# Substitutions in a minibinder against RimM

The target is the ribosome maturation factor RimM from Clostridia.

Target sequence: MAEKLITIGEIIRHQGNKGEVRVKPLTDFIERFEMLDRVYLVKNRIKKEVYLEDVWYHKQFVILKFEGFDGISEAIDHKGYLIQIAEEEKVELAEDDYYVDEIIGIEVYTKNGEYLGTLQEVLETGANDVYIVNNDGEELLLPAIKDVILNVDLSEQKMVVKLLPGLR

Starting minibinder: QNYYYRLLRILKKQFKNAKKILKQLKKNADSSEENKEKYKIQKKFVKLLFNQRLFVYKLYKASQ

Here is the predicted structure of the unmutated complex.
């Protein structure tokens, strides 16, 4: 099945002499460039796969460094190329058999017994809900997925979670 | 308004932390099946965090 690509920017010129390119963003969420690993550079009939090494911002422009772009010649050669990405895949939903009203206010702990706070809000994203846990004004955002939400005890009003690397 | 901005800051930190760990796992991914699986799980998790940032960003824009 052919992968649908969306355009997120255009290379308008080189930046410096070490292979960096200046990009005009064509997306309203400019921080999207921070999340990218692989993109496609597209012009006319040419489509090439490249990997990002680094991203900066300068005013309304994004500065990108690609692997293999080590000098000004490569950056200049790509003036006018569009930067395209595949549409983002949804992560599969965790199954959820309880109503939000029943879990608001539930106390949240790690498997080792560390208190993380109380569940204040559930953001329903259409893919994976976000549980917003608050402990004295400090918020912790947890994805409602099986790898994170280990157990919910409605009678004890206690939720046990696993903090995947990066959640905290 | 500033509520969603605060959530975006938290998600950005989570994303950066998770991506740093993903880079570390990539270095050792081929050393064992266990390390390869850790890398695959972390990669999916980084994508999930990106989608959450995008969703909350849309809420932030709508609240302005």
């Amino acid at each position: 099945m052919a992968e649908k690509l969306i355009t997120i920017g255009e290379i308008i010129r080189h930046q410096g002499n070490k292979g960096e390119v200046r990009v005009k963003p064509l997306t309203d969420f400019i921080e999207r460039f921070e999340m990218l690993d692989r993109v496609y550079l597209v012009k006319n009939r040419i489509k090439k796969e490249v990997y990002l090494e680094d991203v900066w911002y300068h005013k309304q422009f994004v500065i990108l460094k690609f692997e293999g772009f080590d000098g000004i010649s490569e950056a200049i050669d790509h003036k006018g190329y569009l930067i395209q990405i595949a549409e983002e895949e949804k992560v599969e939903l965790a199954e959820d058999d309880y109503y939000v009203d029943e879990i608001i206010g539930i106390e949240v702990y790690t498997k080792n017994g560390e208190y993380l706070g109380t569940l204040q809000e559930v953001l329903e994203t259409g893919a994976n809900d976000v549980y917003i846990v608050n402990n004295d004004g400090e918020e912790l955002l947890l994805p409602a997925i099986k790898d994170v939400i280990l157990n919910v005890d409605l009678s004890e009003q206690k939720m046990v979670v696993k903090l995947l690397p990066g959640l905290r | 308004q500033n509520y969603y901005y605060r959530l975006l800051r938290i998600l950005k930190k989570q994303f950066k932390n998770a991506k740093k760990i993903l880079k570390q796992l990539k270095k050792n991914a081929d050393s064992s099946e266990e390390n390869k699986e850790k890398y695959k799980i972390q990669k999916k998790f980084v994508k999930l965090l990106f989608n959450q940032r995008l969703f909350v960003y849309k809420l932030y824009k709508a609240s302005q």

All structures, and all verdicts on whether binding rises, falls or holds steady, come from computation rather than measurement.

1. The first candidate changes the binder's tyrosine 3 to lysine and phenylalanine 45 to leucine, and it is predicted to bind better than the starting design. In the first helix, Tyr3 hydrogen-bonds to the target's Glu121, whereas Lys3 offers it a positive charge and forms a salt bridge. In the second helix, the smaller Leu45 keeps the phenylalanine's hydrophobic packing against target Leu164 and Leu167. Neither substitution can be credited alone, and both pass into the incumbent, the best design so far.

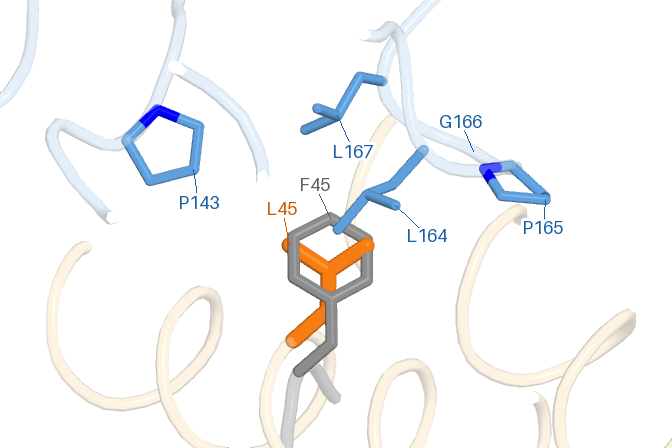
Phenylalanine 45 to leucine near target Leu164 and Leu167, with the old side chain in gray, the new one in orange and the target's residues in blue. Here and below, any dashes link polar atoms that lie close in one sampled model; only those that persist from model to model count as bonds in the text.

2. Changing lysine 58 to arginine leaves predicted binding unchanged. Neither side chain makes a lasting contact with the target from this second-helix position, and the charge is the same. The incumbent keeps its lysine.

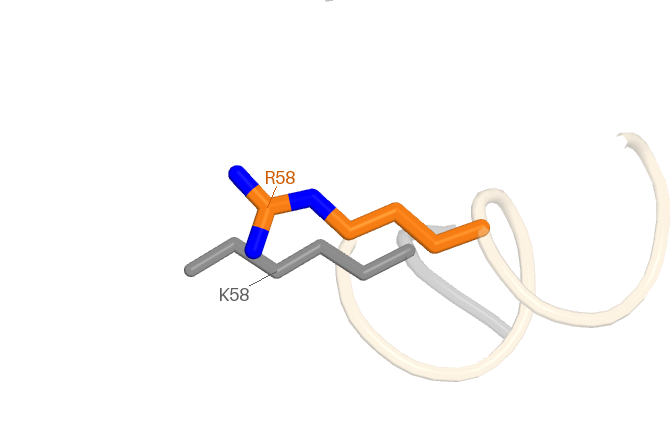
Lysine 58 to arginine, with no target residue near enough to draw.

3. With leucine 48 changed to threonine, computed binding goes up. Leu48, in the second helix, lies against target Asn128, Pro143 and Ile145, while Thr48 retains only Asn128 in this model. One helical turn away, the binder's Gln52 gains a hydrogen bond to the backbone of target Asp129 and packing against Pro143. The smaller side chain may let this neighbor settle more closely. Thr48 is carried forward.

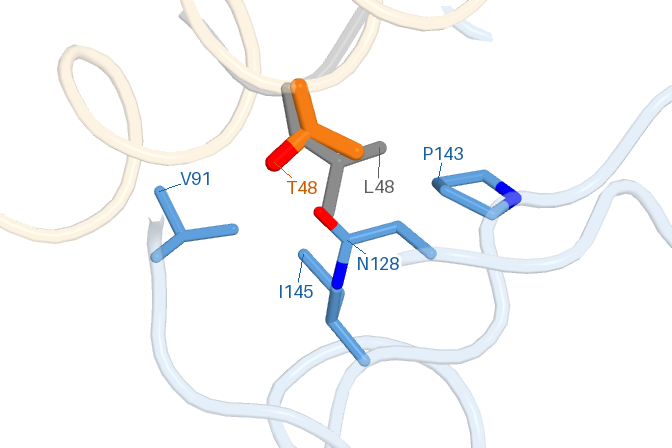
Leucine 48 to threonine among target Val91, Asn128, Pro143 and Ile145.

4. Changing phenylalanine 50 to tyrosine gives a comparable predicted binder. The ring stays on target Met35 and exchanges Arg32 for Leu36 and Glu88. Salt bridges also appear from binder Lys12 to target Glu31 and from binder Lys19 to target Asp37, without net benefit. The site seems to tolerate the added hydroxyl, but Phe50 stays.

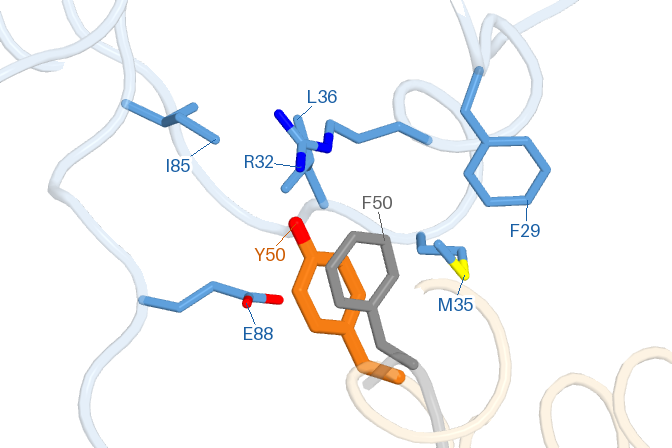
Phenylalanine 50 to tyrosine near target Arg32, Met35, Leu36 and Glu88.

5. A candidate changing leucine 49 to asparagine underperforms in silico. Leu49, in the second helix, only grazes the target's Leu167, and Asn49 has no persistent contact. So light a contact hardly explains the loss, though a polar amide may be poorly suited to these hydrophobic surroundings. The substitution is dropped.

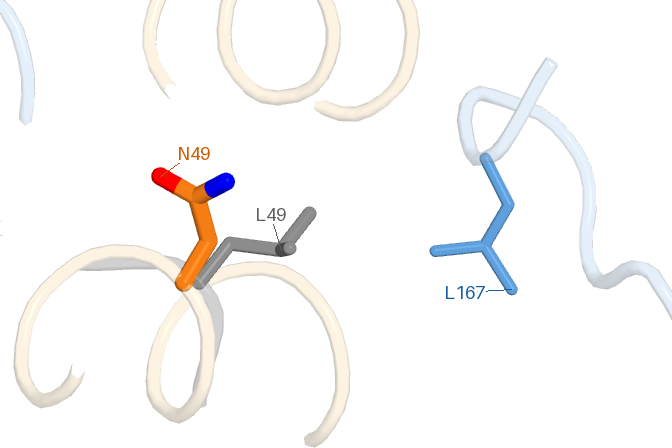
Leucine 49 to asparagine beside target Leu167.

6. When lysine 3 is changed to leucine, predicted binding is reduced. The salt bridge to target Glu121 disappears, and the leucine scarcely reaches that residue. This suggests that the charge pairing is useful, although it does not establish how much Lys3 contributed to the first candidate. The lysine is retained.

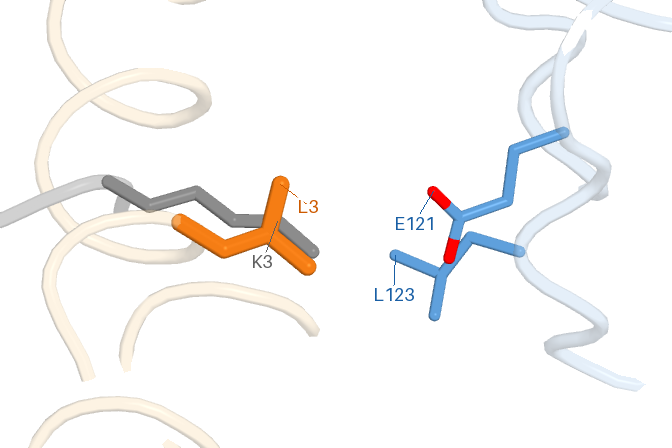
Lysine 3 to leucine near target Glu121 and Leu123.

7. Changing valine 46 to threonine makes no appreciable difference to computed binding. The valine brushes target Met35, and the similarly shaped threonine rests against it more fully. A hydroxyl in place of a methyl group appears acceptable here, but the incumbent stands.

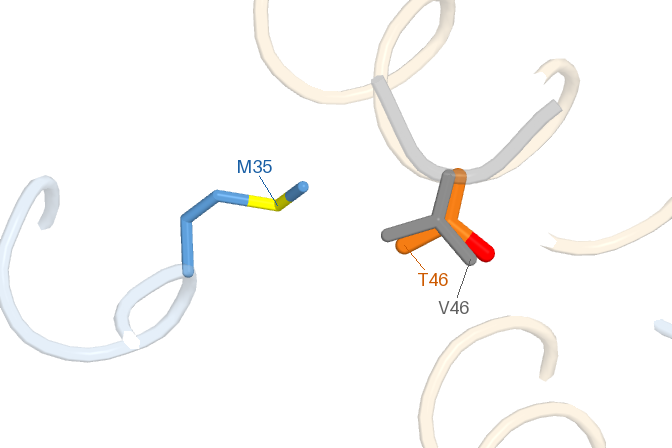
Valine 46 to threonine beside target Met35.

8. Changing asparagine 2 to histidine together with leucine 7 to isoleucine preserves predicted binding. Position 2, in the loop before the first helix, engages the target with neither side chain. Ile7 covers target Ile132 and Leu141 as Leu7 does, consistent with a hydrophobic strand surface that accepts either isomer. Neither substitution is adopted.

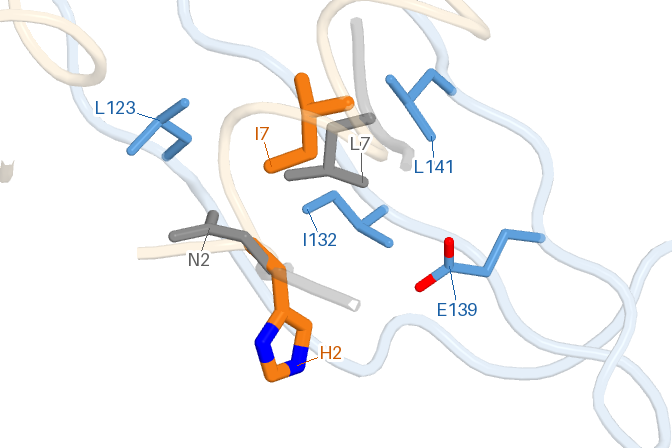
Leucine 7 to isoleucine and asparagine 2 to histidine, shown with target Leu123, Ile132, Glu139 and Leu141.

9. The candidate changing lysine 20 to alanine performs like the incumbent in silico. This first-helix position has no stable target contact before or after, so removing its charge apparently costs little. Lys20 remains.

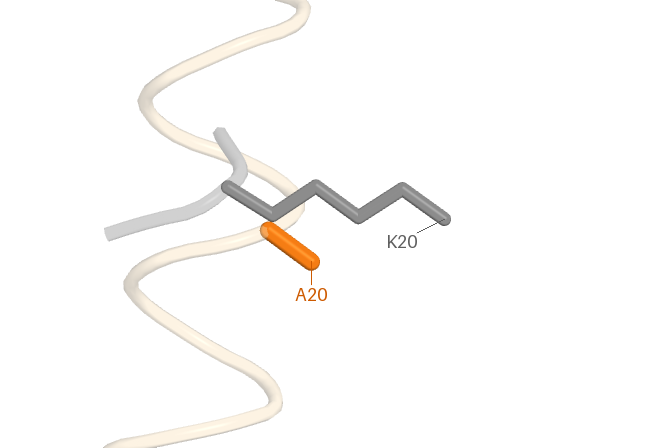
Lysine 20 to alanine, with no target residue close enough to appear.

10. Changing glutamine 52 to arginine yields a much poorer predicted binder. Gln52 hydrogen-bonds to the backbone of target Asn128 and Asp129 while lying against Val130 and Pro143. Arg52 keeps the Asn128 bond and the Val130 contact and reaches Thr125, but loses Asp129 and Pro143. The long, charged side chain probably cannot reproduce the amide's fit to this target loop, and it is rejected.

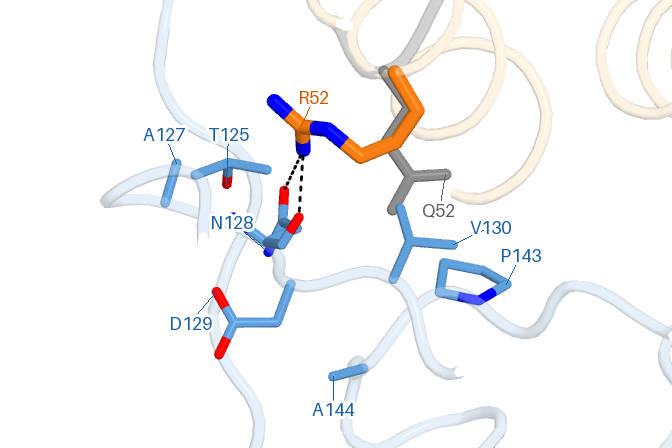
Glutamine 52 to arginine near target Thr125, Asn128, Asp129, Val130 and Pro143.

11. With arginine 6 changed to asparagine and glutamine 52 to phenylalanine, computed binding goes down. Asn6, in the first helix, loses the arginine's salt bridge to target Glu139. Phe52 packs broadly over target Thr125, Asn128, Asp129, Val130 and Pro143, but its ring cannot make the glutamine's backbone hydrogen bonds. Either loss could be responsible, and both substitutions are discarded.

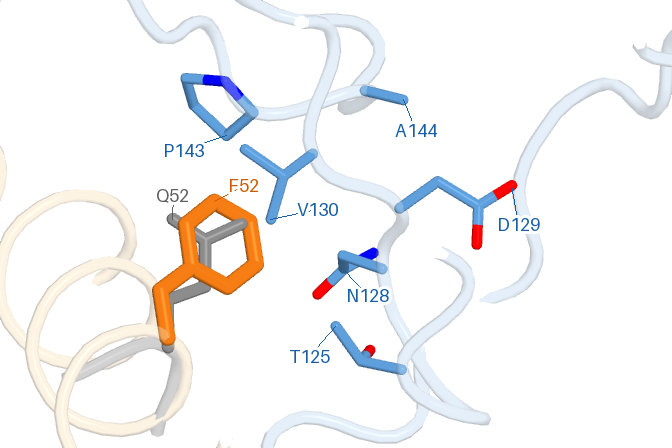
Glutamine 52 to phenylalanine near target Thr125, Asn128, Asp129, Val130 and Pro143.

12. A candidate changing glutamine 14 to histidine is predicted to bind far worse. From the first helix, Gln14 bridges the backbones of target Leu141 and Leu167 through hydrogen bonds. His14 touches both residues but bonds only to Leu167. The rigid ring presumably lacks the reach and geometry to link the two segments, so the glutamine is kept.

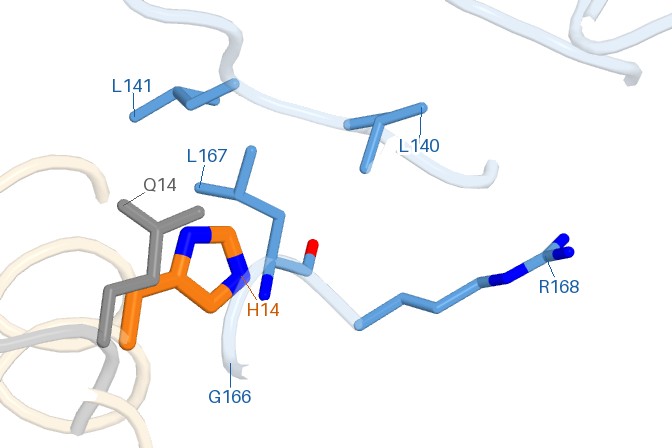
Glutamine 14 to histidine near target Leu141 and Leu167.

13. Changing isoleucine 41 to aspartate reduces predicted binding. Ile41, in the second helix, rests against target Asp147 and Leu164. Asp41 gives up that packing and places a negative charge close to Asp147. It forms a salt bridge with target Lys162, and binder Lys44 pairs with Asp147, but these apparently do not offset the repulsion and lost hydrophobic contact. Ile41 stays.

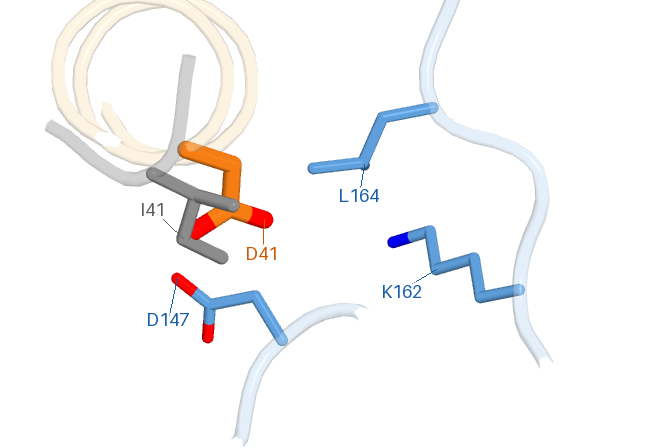
Isoleucine 41 to aspartate among target Asp147, Lys162 and Leu164.

14. When leucine 49 is changed to tyrosine, the candidate underperforms by a wide margin in silico. Where leucine just touches target Leu167, tyrosine packs against Leu167 and Pro143 and hydrogen-bonds to the backbone of Leu141. Meanwhile, binder Gln42 loses its packing on target Pro165. The added contacts do not explain the drop, but the bulky ring may disturb the surrounding fit. Since asparagine is also disfavored, the site seems to prefer a moderately sized nonpolar residue, and Leu49 is retained.

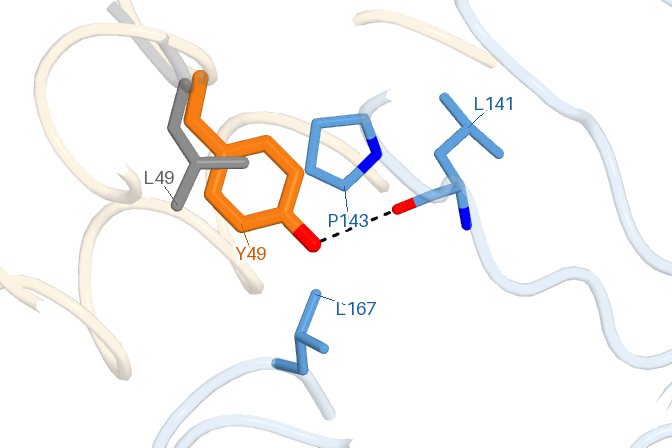
Leucine 49 to tyrosine near target Leu141, Pro143 and Leu167.

15. Changing lysine 19 to tyrosine produces a better predicted binder. Lys19, in the first helix, hydrogen-bonds to the backbone of target Glu34 and Leu36, whereas Tyr19 lays its ring against Glu34. Binder Phe15 gains contact with target Glu31, and binder Arg53 loses its salt bridge to Glu34. Aromatic packing against this target helix may be worth more than the polar contacts surrendered. The candidate becomes the incumbent.

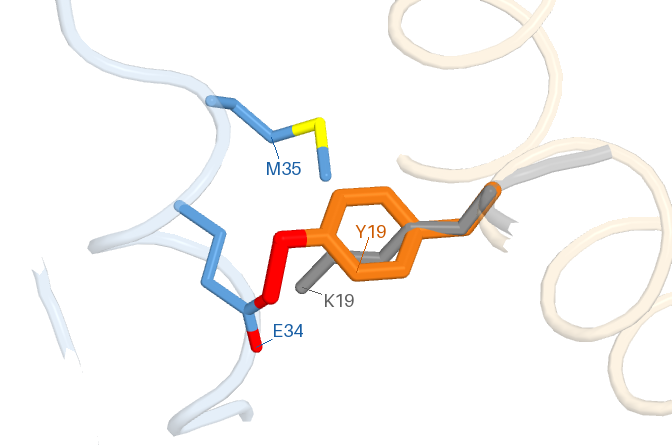
Lysine 19 to tyrosine near target Glu34 and Met35, with the old binder laid onto the new pose.

16. A candidate changing arginine 6 to tyrosine and leucine 59 to glutamine is predicted to bind worse. Tyr6 still lies against target Glu139, but a hydrogen bond replaces the salt bridge. Gln59, late in the second helix, loses the leucine's faint contact with target Leu123. Both candidates lacking Arg6 fare worse, which hints that its charge matters, though each carries a second substitution. The incumbent is unchanged.

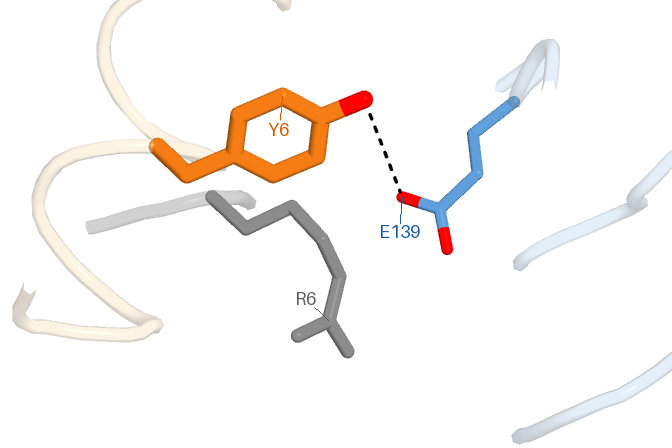
Arginine 6 to tyrosine beside target Glu139.

17. With leucine 54 changed to asparagine, predicted binding is improved. Both side chains pack against target Phe29, so the direct contact does not account for the gain. A turn earlier in the second helix, binder Asn51 acquires a hydrogen bond to target Glu88, which may reflect a favorable local adjustment. Asn54 joins the incumbent.

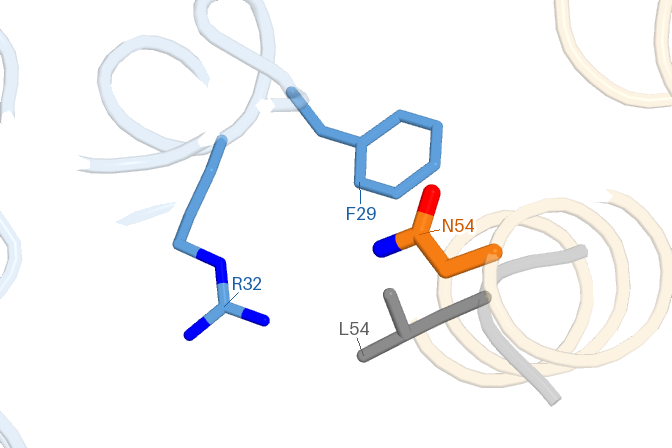
Leucine 54 to asparagine near target Phe29 and Arg32.

18. Changing lysine 47 to arginine leaves computed binding about level. Lys47, in the second helix, only skims target Met35 and Glu88, while Arg47 packs against Met35 and forms a salt bridge with Asp37. The new ion pair brings no evident advantage, and the lysine is kept.

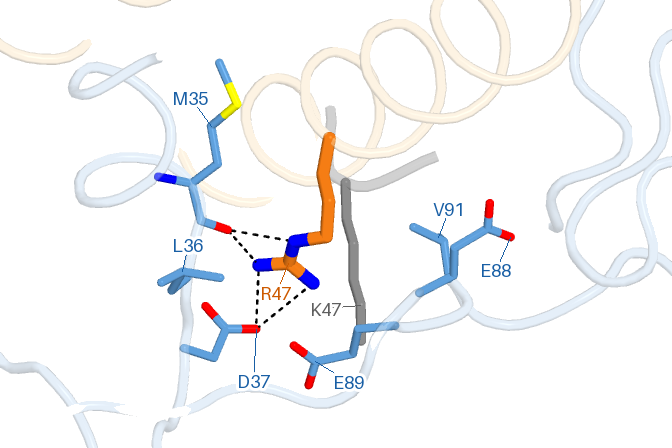
Lysine 47 to arginine near target Met35, Asp37 and Glu88.

The best design overall is candidate 17, which carries Lys3, Tyr19, Leu45, Thr48 and Asn54. It is predicted to bind far better than the starting design, and its interface is modelled with confidence.

Final sequence: QNKYYRLLRILKKQFKNAYKILKQLKKNADSSEENKEKYKIQKKLVKTLFNQRNFVYKLYKASQ

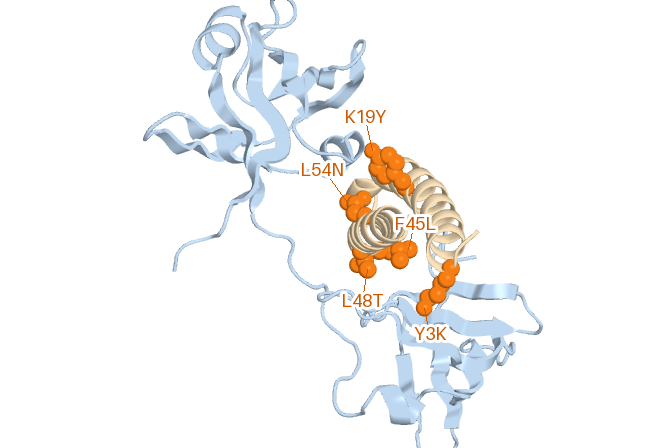
The whole final complex, with the target in pale blue, the binder in pale orange and the side chains that differ from the start as orange spheres.

The predictions favor, above all, glutamines at binder positions 14 and 52 that hydrogen-bond to the target's backbone, the first at Leu141 and Leu167 and the second at Asn128 and Asp129. Around them, nonpolar binder residues cover the target's hydrophobic surface: Leu7, Ile10 and Leu11 on Leu141, and Ile41, Leu45 and Leu49 across Leu164 and Leu167. Positive charge is favored at position 3, facing target Glu121, and probably at position 6, facing Glu139. The small threonine is preferred to leucine at 48. On the target's other patch, binder Phe15 and Phe50 lie on Met35, and the predictions favor tyrosine at 19 against Glu34 and asparagine at 54 beside Phe29.

The changes to avoid, by the same predictions, are histidine at 14, arginine at 52, an acidic residue at 41 next to target Asp147, leucine at 3, and either a small polar or a bulky aromatic residue at 49. Extra contacts are not expected to help if they come at the expense of the backbone hydrogen bonds or the close fit around them.